# Shaping an antibody against a Brevibacterium PTS sugar transporter

An arginine sits on a strand of the target, with glutamates close by and a phenylalanine and a proline further across the site. The target is a PTS sugar transporter from Brevibacterium, possibly a single domain of it, and the binder is an antibody Fv. All structures and binding effects here are computed, not measured.

Target sequence: MDKAEQIVAGLGGADNIEDIEACITRLRVEITDGSQVDEAALKAAGAFGVVSQGEIVQVVVGPEADILVDDIKDLLP

Starting design: VH: EVQLVQSGAEVKKPGASVKVSCKASGYTFTSHDMYWVRQAPGQGLEWIGEISTKFGVPNFNEKFKSRATLTVDTSTSTAYLELSSLRSEDTAVYYCARLSRKDYWGQGTLVTVSS VL: DIQMTQSPSSLSASVGDRVTITCKASQNIYFLVAWFQQKPGKAPKGLIYSANILFSGVPSRFSGSGSGTDFTLTISSLQPEDFATYYCQQLLEYPLTFGQGTKVEIK

Predicted starting complex, target first:
Amino acid sequence: MDKAEQIVAGLGGADNIEDIEACITRLRVEITDGSQVDEAALKAAGAFGVVSQGEIVQVVVGPEADILVDDIKDLLP
Amino acid sequence: EVQLVQSGAEVKKPGASVKVSCKASGYTFTSHDMYWVRQAPGQGLEWIGEISTKFGVPNFNEKFKSRATLTVDTSTSTAYLELSSLRSEDTAVYYCARLSRKDYWGQGTLVTVSS
Amino acid sequence: DIQMTQSPSSLSASVGDRVTITCKASQNIYFLVAWFQQKPGKAPKGLIYSANILFSGVPSRFSGSGSGTDFTLTISSLQPEDFATYYCQQLLEYPLTFGQGTKVEIK
Repeated sequence: MDKAEQIVAGLGGADNIEDIEACITRLRVEITDGSQVDEAALKAAGAFGVVSQGEIVQVVVGPEADILVDDIKDLLP
Repeated sequence: EVQLVQSGAEVKKPGASVKVSCKASGYTFTSHDMYWVRQAPGQGLEWIGEISTKFGVPNFNEKFKSRATLTVDTSTSTAYLELSSLRSEDTAVYYCARLSRKDYWGQGTLVTVSS
Repeated sequence: DIQMTQSPSSLSASVGDRVTITCKASQNIYFLVAWFQQKPGKAPKGLIYSANILFSGVPSRFSGSGSGTDFTLTISSLQPEDFATYYCQQLLEYPLTFGQGTKVEIK
């Protein structure tokens, strides 16, 4: 699985992702069901950190954030 | 042309509140977070916090969390920093910024807290 | 909180000099550091993010290096417009702390 696919899986799958945006080093993801988010899987996918705040999960990914957002959007319905 | 235009300088007394605005233009406001940084006279940069303009969710430096409020109004493409219970140590220039592959900064808002 | 310690706190240099500024993080931040330039009375300007990637429009005489805890900003040939204060910032975890700054002065 490539990095974008691993991140989507760690976020609980494409159906669990409502929306996503990038910052310099972070993904900000709106999640439907926070219990499906697997922080250990996200770190195994290469995340340097994961921060959850209600329905928003931040995944620290480094300089690839913009590219990863585009790749992740391609995996969403 | 991307621009961040901040509200004008403020003079406040200790115990008051201040609300600094940052109006964005030239890009889709909800595509980037808004960062807030301050700088006291003769001092370095201090990160206050950030807000997701898309989701309206802030993250604060814990130092400010009890006194600071970050909000956005997507209908006017404007971000706001409100700081309450002002002290003389809050005298600083306050900046908003959009950080991406190209960074953009507001011109700064001087807030002076004096009795 | 992650502390960012810059050195030197100030330096004097001449136009054309190679200038090196260092930043040390109190814990591993991988490569998640940015560098900013600030001139008196002006907003900061981004130079480098992710340790070694230039912000758009930044001259190639600026470069960054390092990983882990030790990072370096280099100006290969100092220009008159480069006399300023430089800050590093860690981008790993909140609060996103800055270093104390390094003032680069004309000799």

That arginine is Arg28. Target residues carry no prefix, while H: and L: mark the antibody's heavy and light chains, each numbered sequentially. Each trial is compared with the current lead, initially the starting design.

## Trial 1: H:aspartate 33 to leucine, H:leucine 99 to arginine

H:Asp33 forms a salt bridge with Arg28, near the like-charged Glu21, and H:Leu99 rests against Ile24. Predicted affinity is much lower, and no reliable pose emerges. Both substitutions plausibly mismatch their surroundings, removing a charge partner and placing a charge beside a hydrophobic residue.

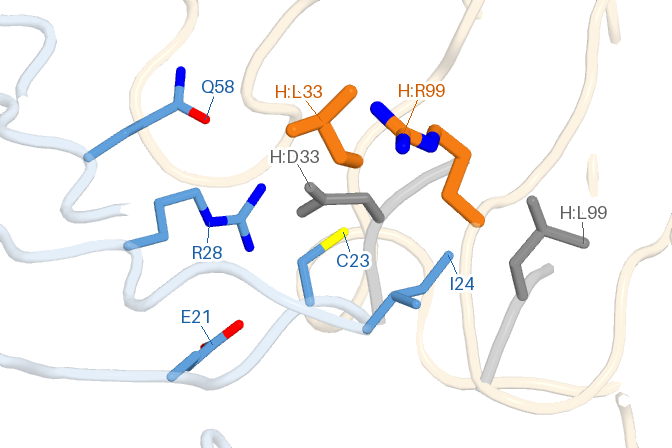
H:Asp33 to leucine and H:Leu99 to arginine near Ile24 and Arg28, with old side chains gray, new ones orange and target residues blue. Here and below, any dashes link polar atoms that lie close in one sampled model; a bond that most other predictions lack is treated as absent in the text.

## Trial 2: H:phenylalanine 55 to methionine, L:leucine 32 to asparagine

H:Phe55 lies across Asp19, Glu21, Arg28, Glu30 and Ile56, while L:Leu32 touches Thr25 and Phe48. The pair is predicted to be severely damaging, leaving the binding mode uncertain. Asparagine may be too polar for Phe48, though the two effects cannot be separated.

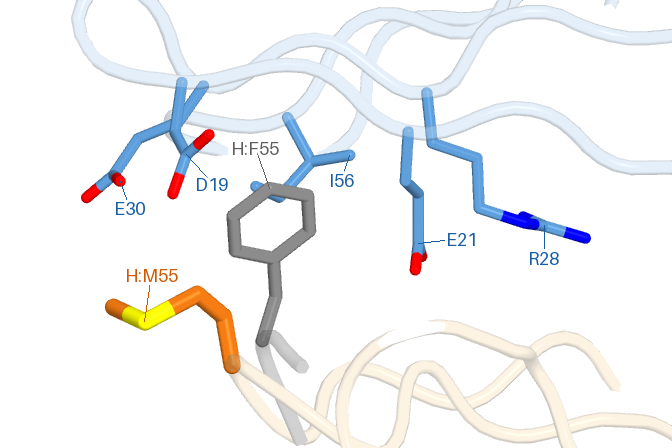
H:Phe55 to methionine, overlaid on the earlier pose, near Glu21, Arg28 and Ile56.

## Trial 3: H:serine 31 to aspartate, L:leucine 92 to isoleucine

H:Ser31 grazes Glu21 and Ala22, and L:Leu92 hydrogen-bonds to Arg26 through its backbone. The substitutions are predicted to be tolerated, without gain, so the lead stays. H:Asp31 remains peripheral and L:Ile92 keeps the backbone bond, which probably explains why little changes.

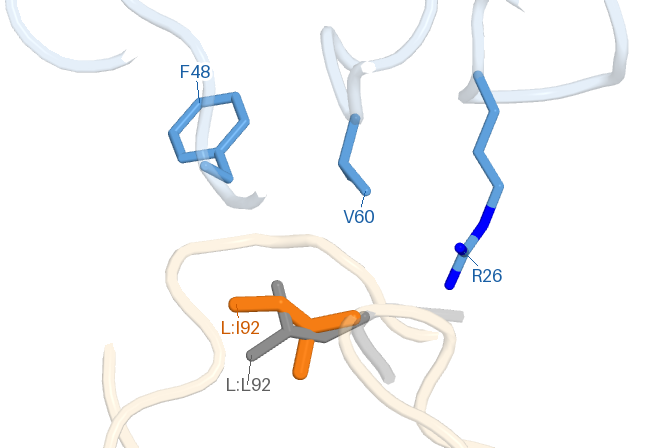
L:Leu92 to isoleucine near Arg26, Phe48 and Val60.

## Trial 4: H:serine 100 to aspartate, L:serine 50 to leucine

H:Ser100 only brushes Ile24, and L:Ser50 sits against Pro63. This variant ranks worse. H:Asp100 stays marginal, while L:Leu50 extends its contact to Thr25 and Gly62. The added contacts do not explain the loss; crowding of that loop or an acid beside Ile24 might.

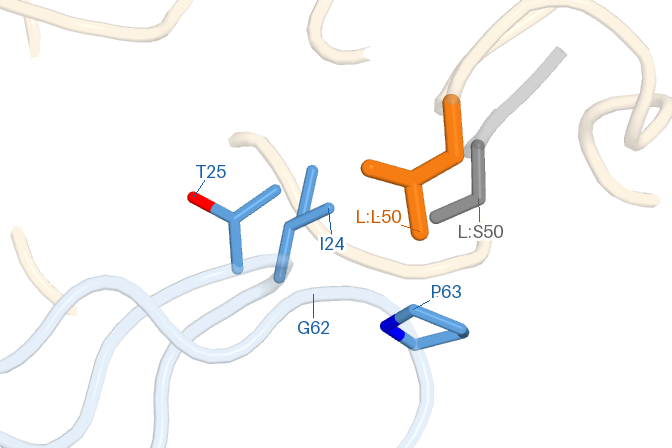
L:Ser50 to leucine near Thr25, Gly62 and Pro63.

## Trial 5: H:phenylalanine 55 to histidine, L:tyrosine 30 to isoleucine

H:Phe55 covers the strands around Arg28, and L:Tyr30 leans on Phe48. The change is expected to reduce affinity, and no dependable pose results. A more polar ring at H:55 or the missing aromatic partner for Phe48 could be responsible.

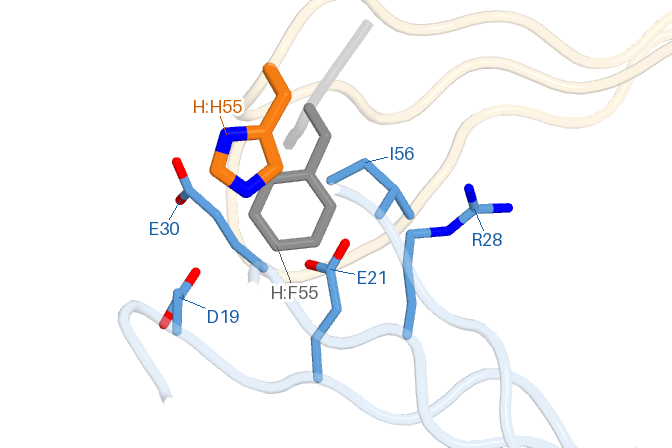
H:Phe55 to histidine near Glu21, Arg28 and Ile56.

## Trial 6: H:aspartate 33 to proline, L:tyrosine 94 to glutamate

H:Asp33 pairs with Arg28, while L:Tyr94 lies against Arg26 and hydrogen-bonds to Gln58. These substitutions are predicted to destabilize the complex, whose geometry becomes unclear. Proline cannot form the salt bridge, and glutamate probably cannot replace the ring's packing.

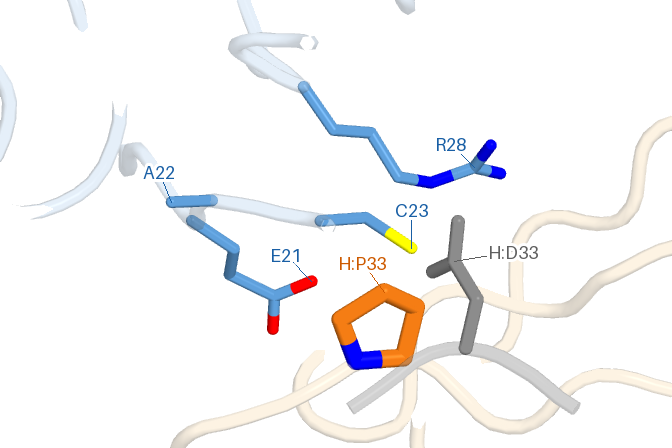
H:Asp33 to proline near Glu21, Cys23 and Arg28.

## Trial 7: H:leucine 99 to valine, L:leucine 91 to tyrosine

These leucines meet neighboring loop residues, H:Leu99 touching Ile24 and L:Leu91 touching Thr25. The variant ranks far worse and cannot be placed with confidence. Fit may be tight here, with valine too short or tyrosine too bulky.

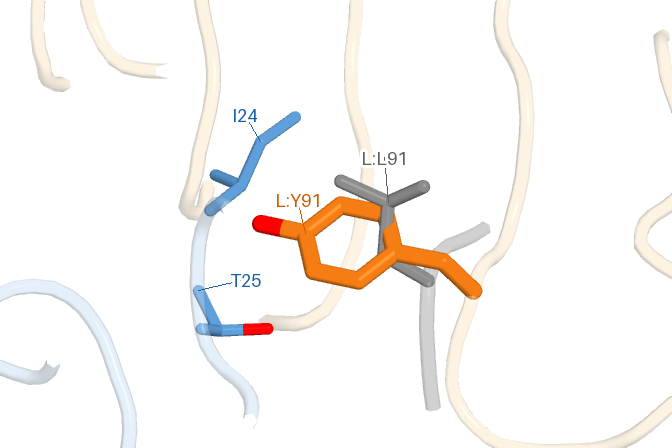
L:Leu91 to tyrosine beside Ile24 and Thr25.

## Trial 8: H:threonine 30 to isoleucine, L:leucine 91 to lysine

H:Thr30 hardly reaches Glu21, whereas L:Leu91 presses against Thr25. Predicted affinity is sharply lower, with no trustworthy pose. Since H:30 is peripheral, the likelier cause is a lysine charge at a packed position.

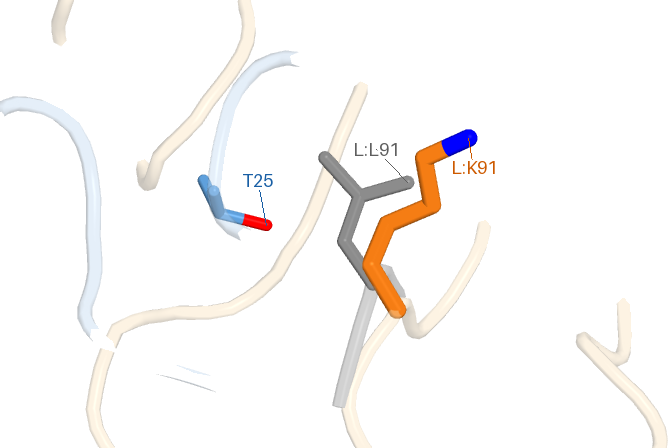
L:Leu91 to lysine beside Thr25.

## Trial 9: H:asparagine 59 to arginine, L:leucine 92 to arginine

H:Asn59 lightly touches Arg28, Gln53 and Gln58, and L:Leu92 makes its backbone bond to Arg26. The pair is expected to reduce affinity greatly, and the pose is unresolved. Each new arginine would sit near a target arginine, so repulsion is a reasonable guess.

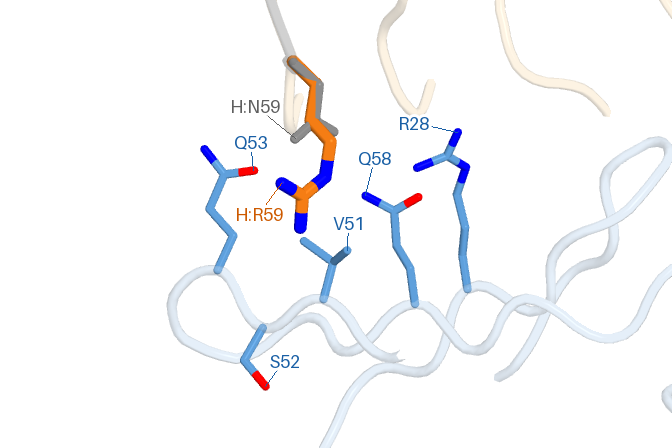
H:Asn59 to arginine, overlaid on the earlier pose, near Arg28, Gln53 and Gln58.

## Trial 10: H:phenylalanine 55 to asparagine, L:serine 50 to tryptophan

H:Phe55 spans the surface from Asp19 to Ile56, and L:Ser50 meets Pro63. The prediction is strong destabilization, without a credible pose. Asparagine offers little nonpolar surface, and tryptophan, like leucine earlier, may crowd the Pro63 loop.

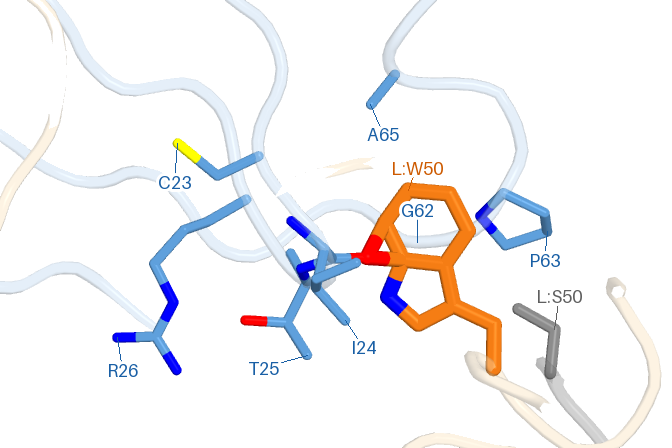
L:Ser50 to tryptophan near Thr25, Gly62 and Pro63.

## Trial 11: L:leucine 92 to valine, L:tyrosine 94 to phenylalanine

L:Leu92 bonds to Arg26 through its backbone, while L:Tyr94 contacts Arg26 and hydrogen-bonds to Gln58. Predicted affinity is lower. L:Val92 keeps its bond and L:Phe94 still meets Arg26, but the Gln58 bond disappears, suggesting that the tyrosine hydroxyl matters. Elsewhere, despite added packing on Asp66 and Gly62, H:Ser52 loses its bond to Glu21 and H:Phe55 leaves Asp19 and Arg28.

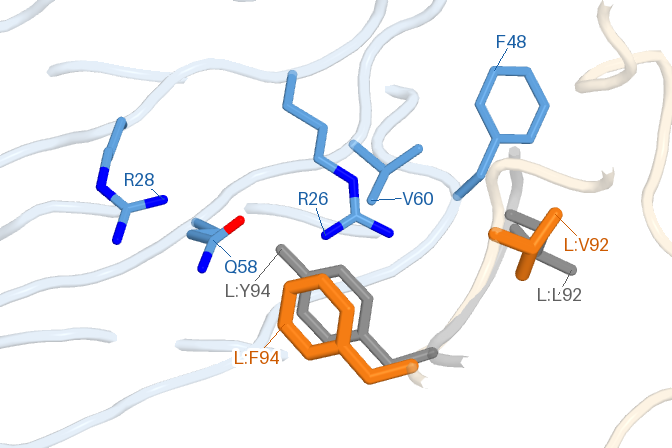
L:Tyr94 to phenylalanine and L:Leu92 to valine near Arg26 and Gln58.

## Trial 12: H:lysine 54 to phenylalanine, L:leucine 91 to tyrosine

H:Lys54 lies along Asp19 and Glu21, forming a salt bridge with Asp19, and L:Leu91 touches Thr25. This combination is predicted to be very damaging and yields no convincing pose. Phenylalanine forfeits the salt bridge, and L:Tyr91, shared with trial 7, is also suspect.

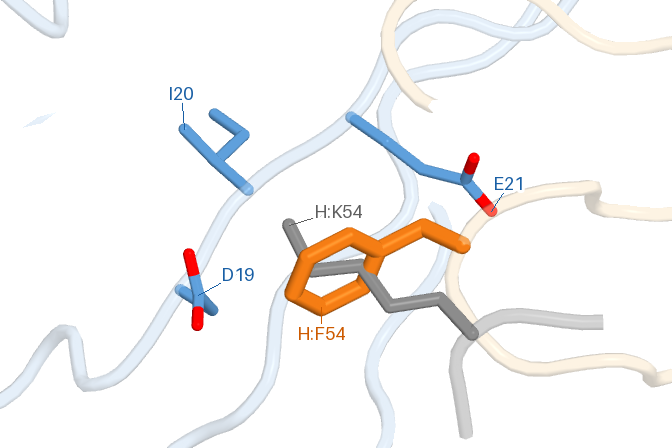
H:Lys54 to phenylalanine near Asp19 and Glu21.

## Trial 13: H:lysine 54 to arginine, H:serine 100 to phenylalanine

H:Lys54 pairs with Asp19, and H:Ser100 scarcely meets Ile24. The substitutions are expected to enhance affinity, and both enter the current lead. H:Arg54 preserves the salt bridge, while H:Phe100 settles against Cys23 and Ile24. That new hydrophobic packing is a plausible source of the gain, although arginine may contribute.

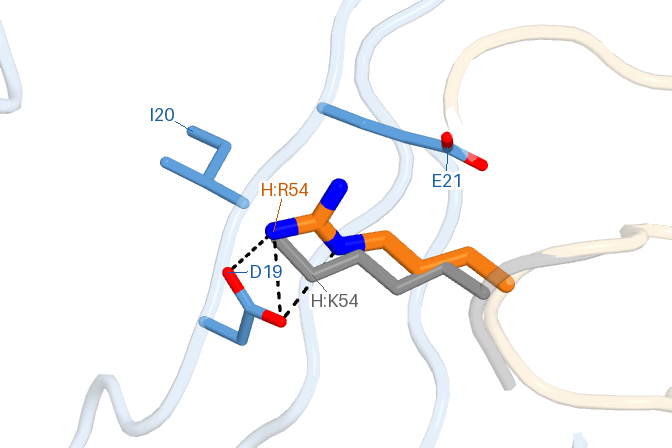
H:Lys54 to arginine near Asp19 and Glu21.

## Trial 14: H:asparagine 59 to lysine, H:arginine 101 to glycine

In the current lead, H:Asn59 hydrogen-bonds to Gln53, while H:Arg101 bonds to the Pro63 backbone and forms a salt bridge with Asp66. The variant ranks much worse, and its placement is uncertain. Glycine removes those arginine interactions, and lysine may be repelled by Arg28.

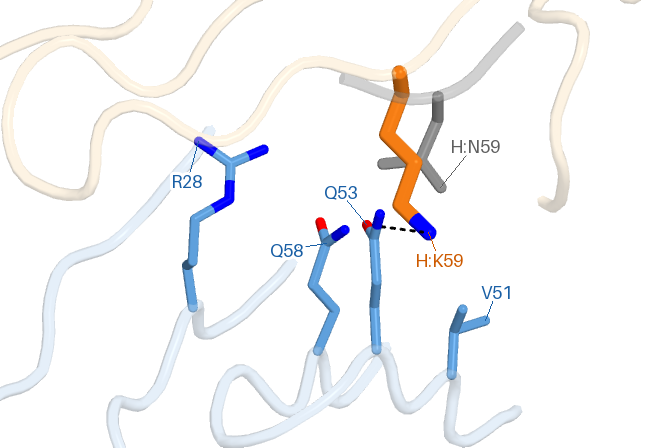
H:Asn59 to lysine near Arg28, Gln53 and Gln58.

## Trial 15: H:phenylalanine 55 to tyrosine, L:leucine 92 to arginine

H:Phe55 still covers the strands around Arg28, and L:Leu92 now touches Phe48 as well as bonding to Arg26. Predicted affinity is far lower, with no reliable pose. L:Arg92 also accompanied the large loss in trial 9, implicating it without clearing tyrosine.

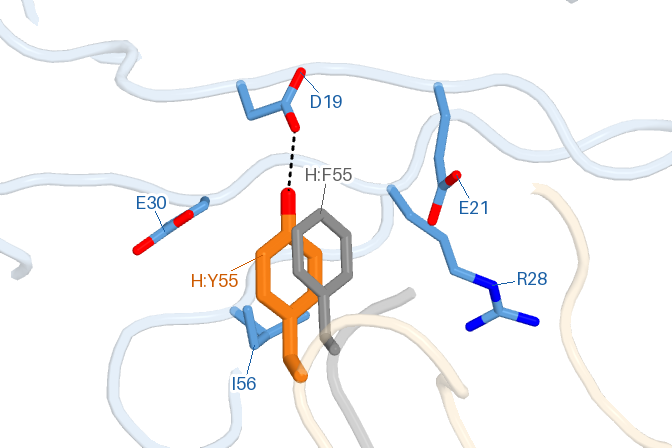
H:Phe55 to tyrosine near Asp19, Arg28 and Glu30.

## Trial 16: H:serine 31 to glycine, H:phenylalanine 100 to leucine

H:Ser31 skims Glu21 and Ala22, and H:Phe100 rests on Cys23 and Ile24. The change is predicted to be damaging. H:Gly31 keeps the same faint contacts, but H:Leu100 meets Asp66 in place of Cys23 and Ile24. This supports the idea that the ring's packing is valuable.

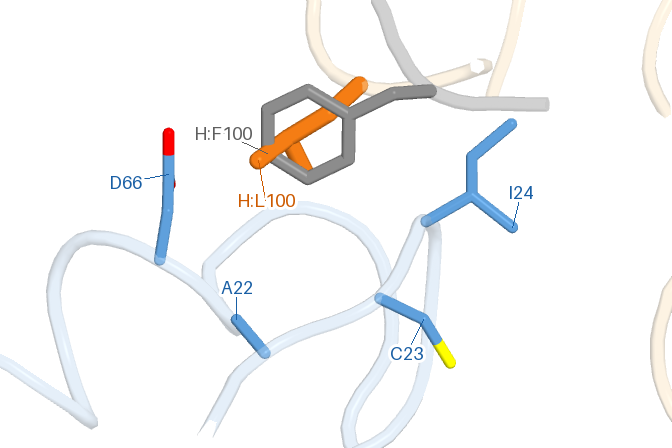
H:Phe100 to leucine near Cys23, Ile24 and Asp66.

## Trial 17: H:aspartate 33 to glutamate, H:phenylalanine 55 to methionine

H:Asp33 bridges to Arg28 while close to Glu21, and H:Phe55 contacts Asp19, Glu21, Arg28, Glu30 and Ile56. The pair is predicted to stabilize the complex, and both substitutions are carried forward.

H:Glu33 keeps the salt bridge, reaches Cys23 and no longer sits close to Glu21, perhaps easing repulsion. Flexible H:Met55 trades Glu21 and Ile56 for Ile20 and Val29. H:Asn59 gains a bond to Gln58 and L:Leu32 reaches Val60, while H:Val57 and H:Pro58 lose Gln53 and L:Leu91 loses a backbone bond to Arg26. Methionine's presence here suggests that L:Asn32 drove the loss in trial 2, though the background differs.

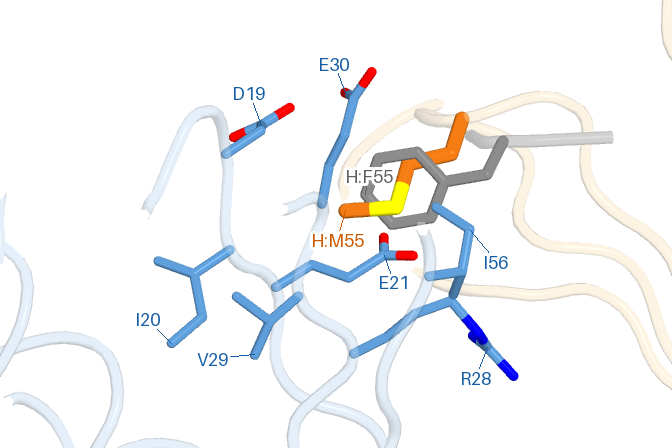
H:Phe55 to methionine near Ile20, Arg28, Val29 and Glu30.

## Trial 18: H:valine 57 to asparagine, L:leucine 32 to isoleucine

H:Val57 touches Ile56, and L:Leu32 contacts Thr25, Phe48 and Val60. Predicted affinity is higher, and both substitutions join the lead. H:Asn57 keeps Ile56 while packing against Arg28 and hydrogen-bonding to it. L:Ile32 gives up Thr25 but retains Phe48 and Val60, and L:Leu92 now reaches Val60 too. Either the new bond or a better hydrophobic fit could explain the gain.

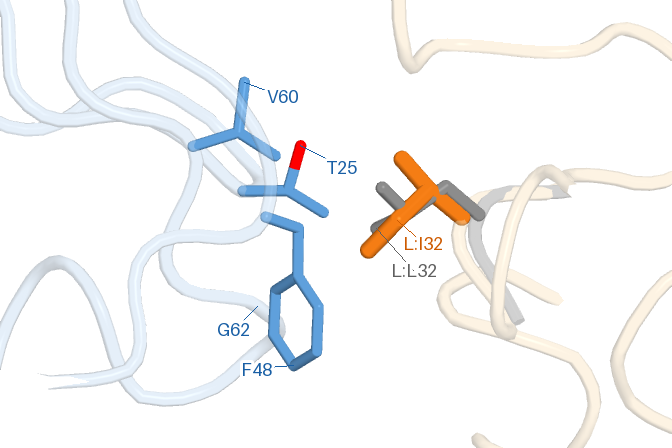
L:Leu32 to isoleucine near Thr25, Phe48 and Val60.

## The resulting design

The best design comes from trial 18 and carries H:Glu33, H:Arg54, H:Met55, H:Asn57, H:Phe100 and L:Ile32. It ranks far better than the start, and its predicted interface is confident.

Final design: VH: EVQLVQSGAEVKKPGASVKVSCKASGYTFTSHEMYWVRQAPGQGLEWIGEISTRMGNPNFNEKFKSRATLTVDTSTSTAYLELSSLRSEDTAVYYCARLFRKDYWGQGTLVTVSS VL: DIQMTQSPSSLSASVGDRVTITCKASQNIYFIVAWFQQKPGKAPKGLIYSANILFSGVPSRFSGSGSGTDFTLTISSLQPEDFATYYCQQLLEYPLTFGQGTKVEIK

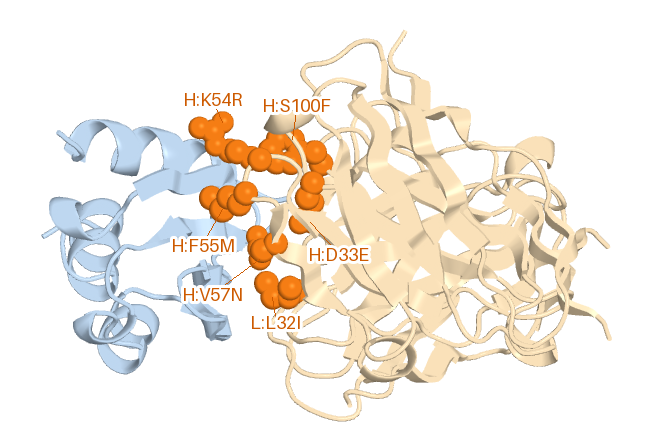
The whole final complex, with the target pale blue, the binder pale orange and side chains that differ from the start as orange spheres.

## What this target wants from a binder

The predictions favor acidic and neutral polar partners for the target's arginines. H:Glu33 and H:Glu50 form salt bridges with Arg26 and Arg28, H:Asn57 and H:Asn59 hydrogen-bond to Arg28, and L:Tyr94 bonds to Arg26 and Gln58. Positive charge is favored opposite the target's acids, with H:Arg54 at Asp19 and H:Arg101 at Asp66.

Elsewhere the models favor well-fitted nonpolar side chains: methionine at H:55 across the strands, phenylalanine at H:100 against Cys23 and Ile24, and L:Tyr30, L:Phe31, L:Ile32 and L:Leu92 around Phe48.

They disfavor positive charge at H:59, H:99, L:91 or L:92, bulk at L:50 or L:91, polar replacements at H:55 or L:32, and loss of the H:33 acid, the H:54 or H:101 charge, or the L:94 hydroxyl. Because every substitution was tried with a partner, these single-position preferences remain inferences.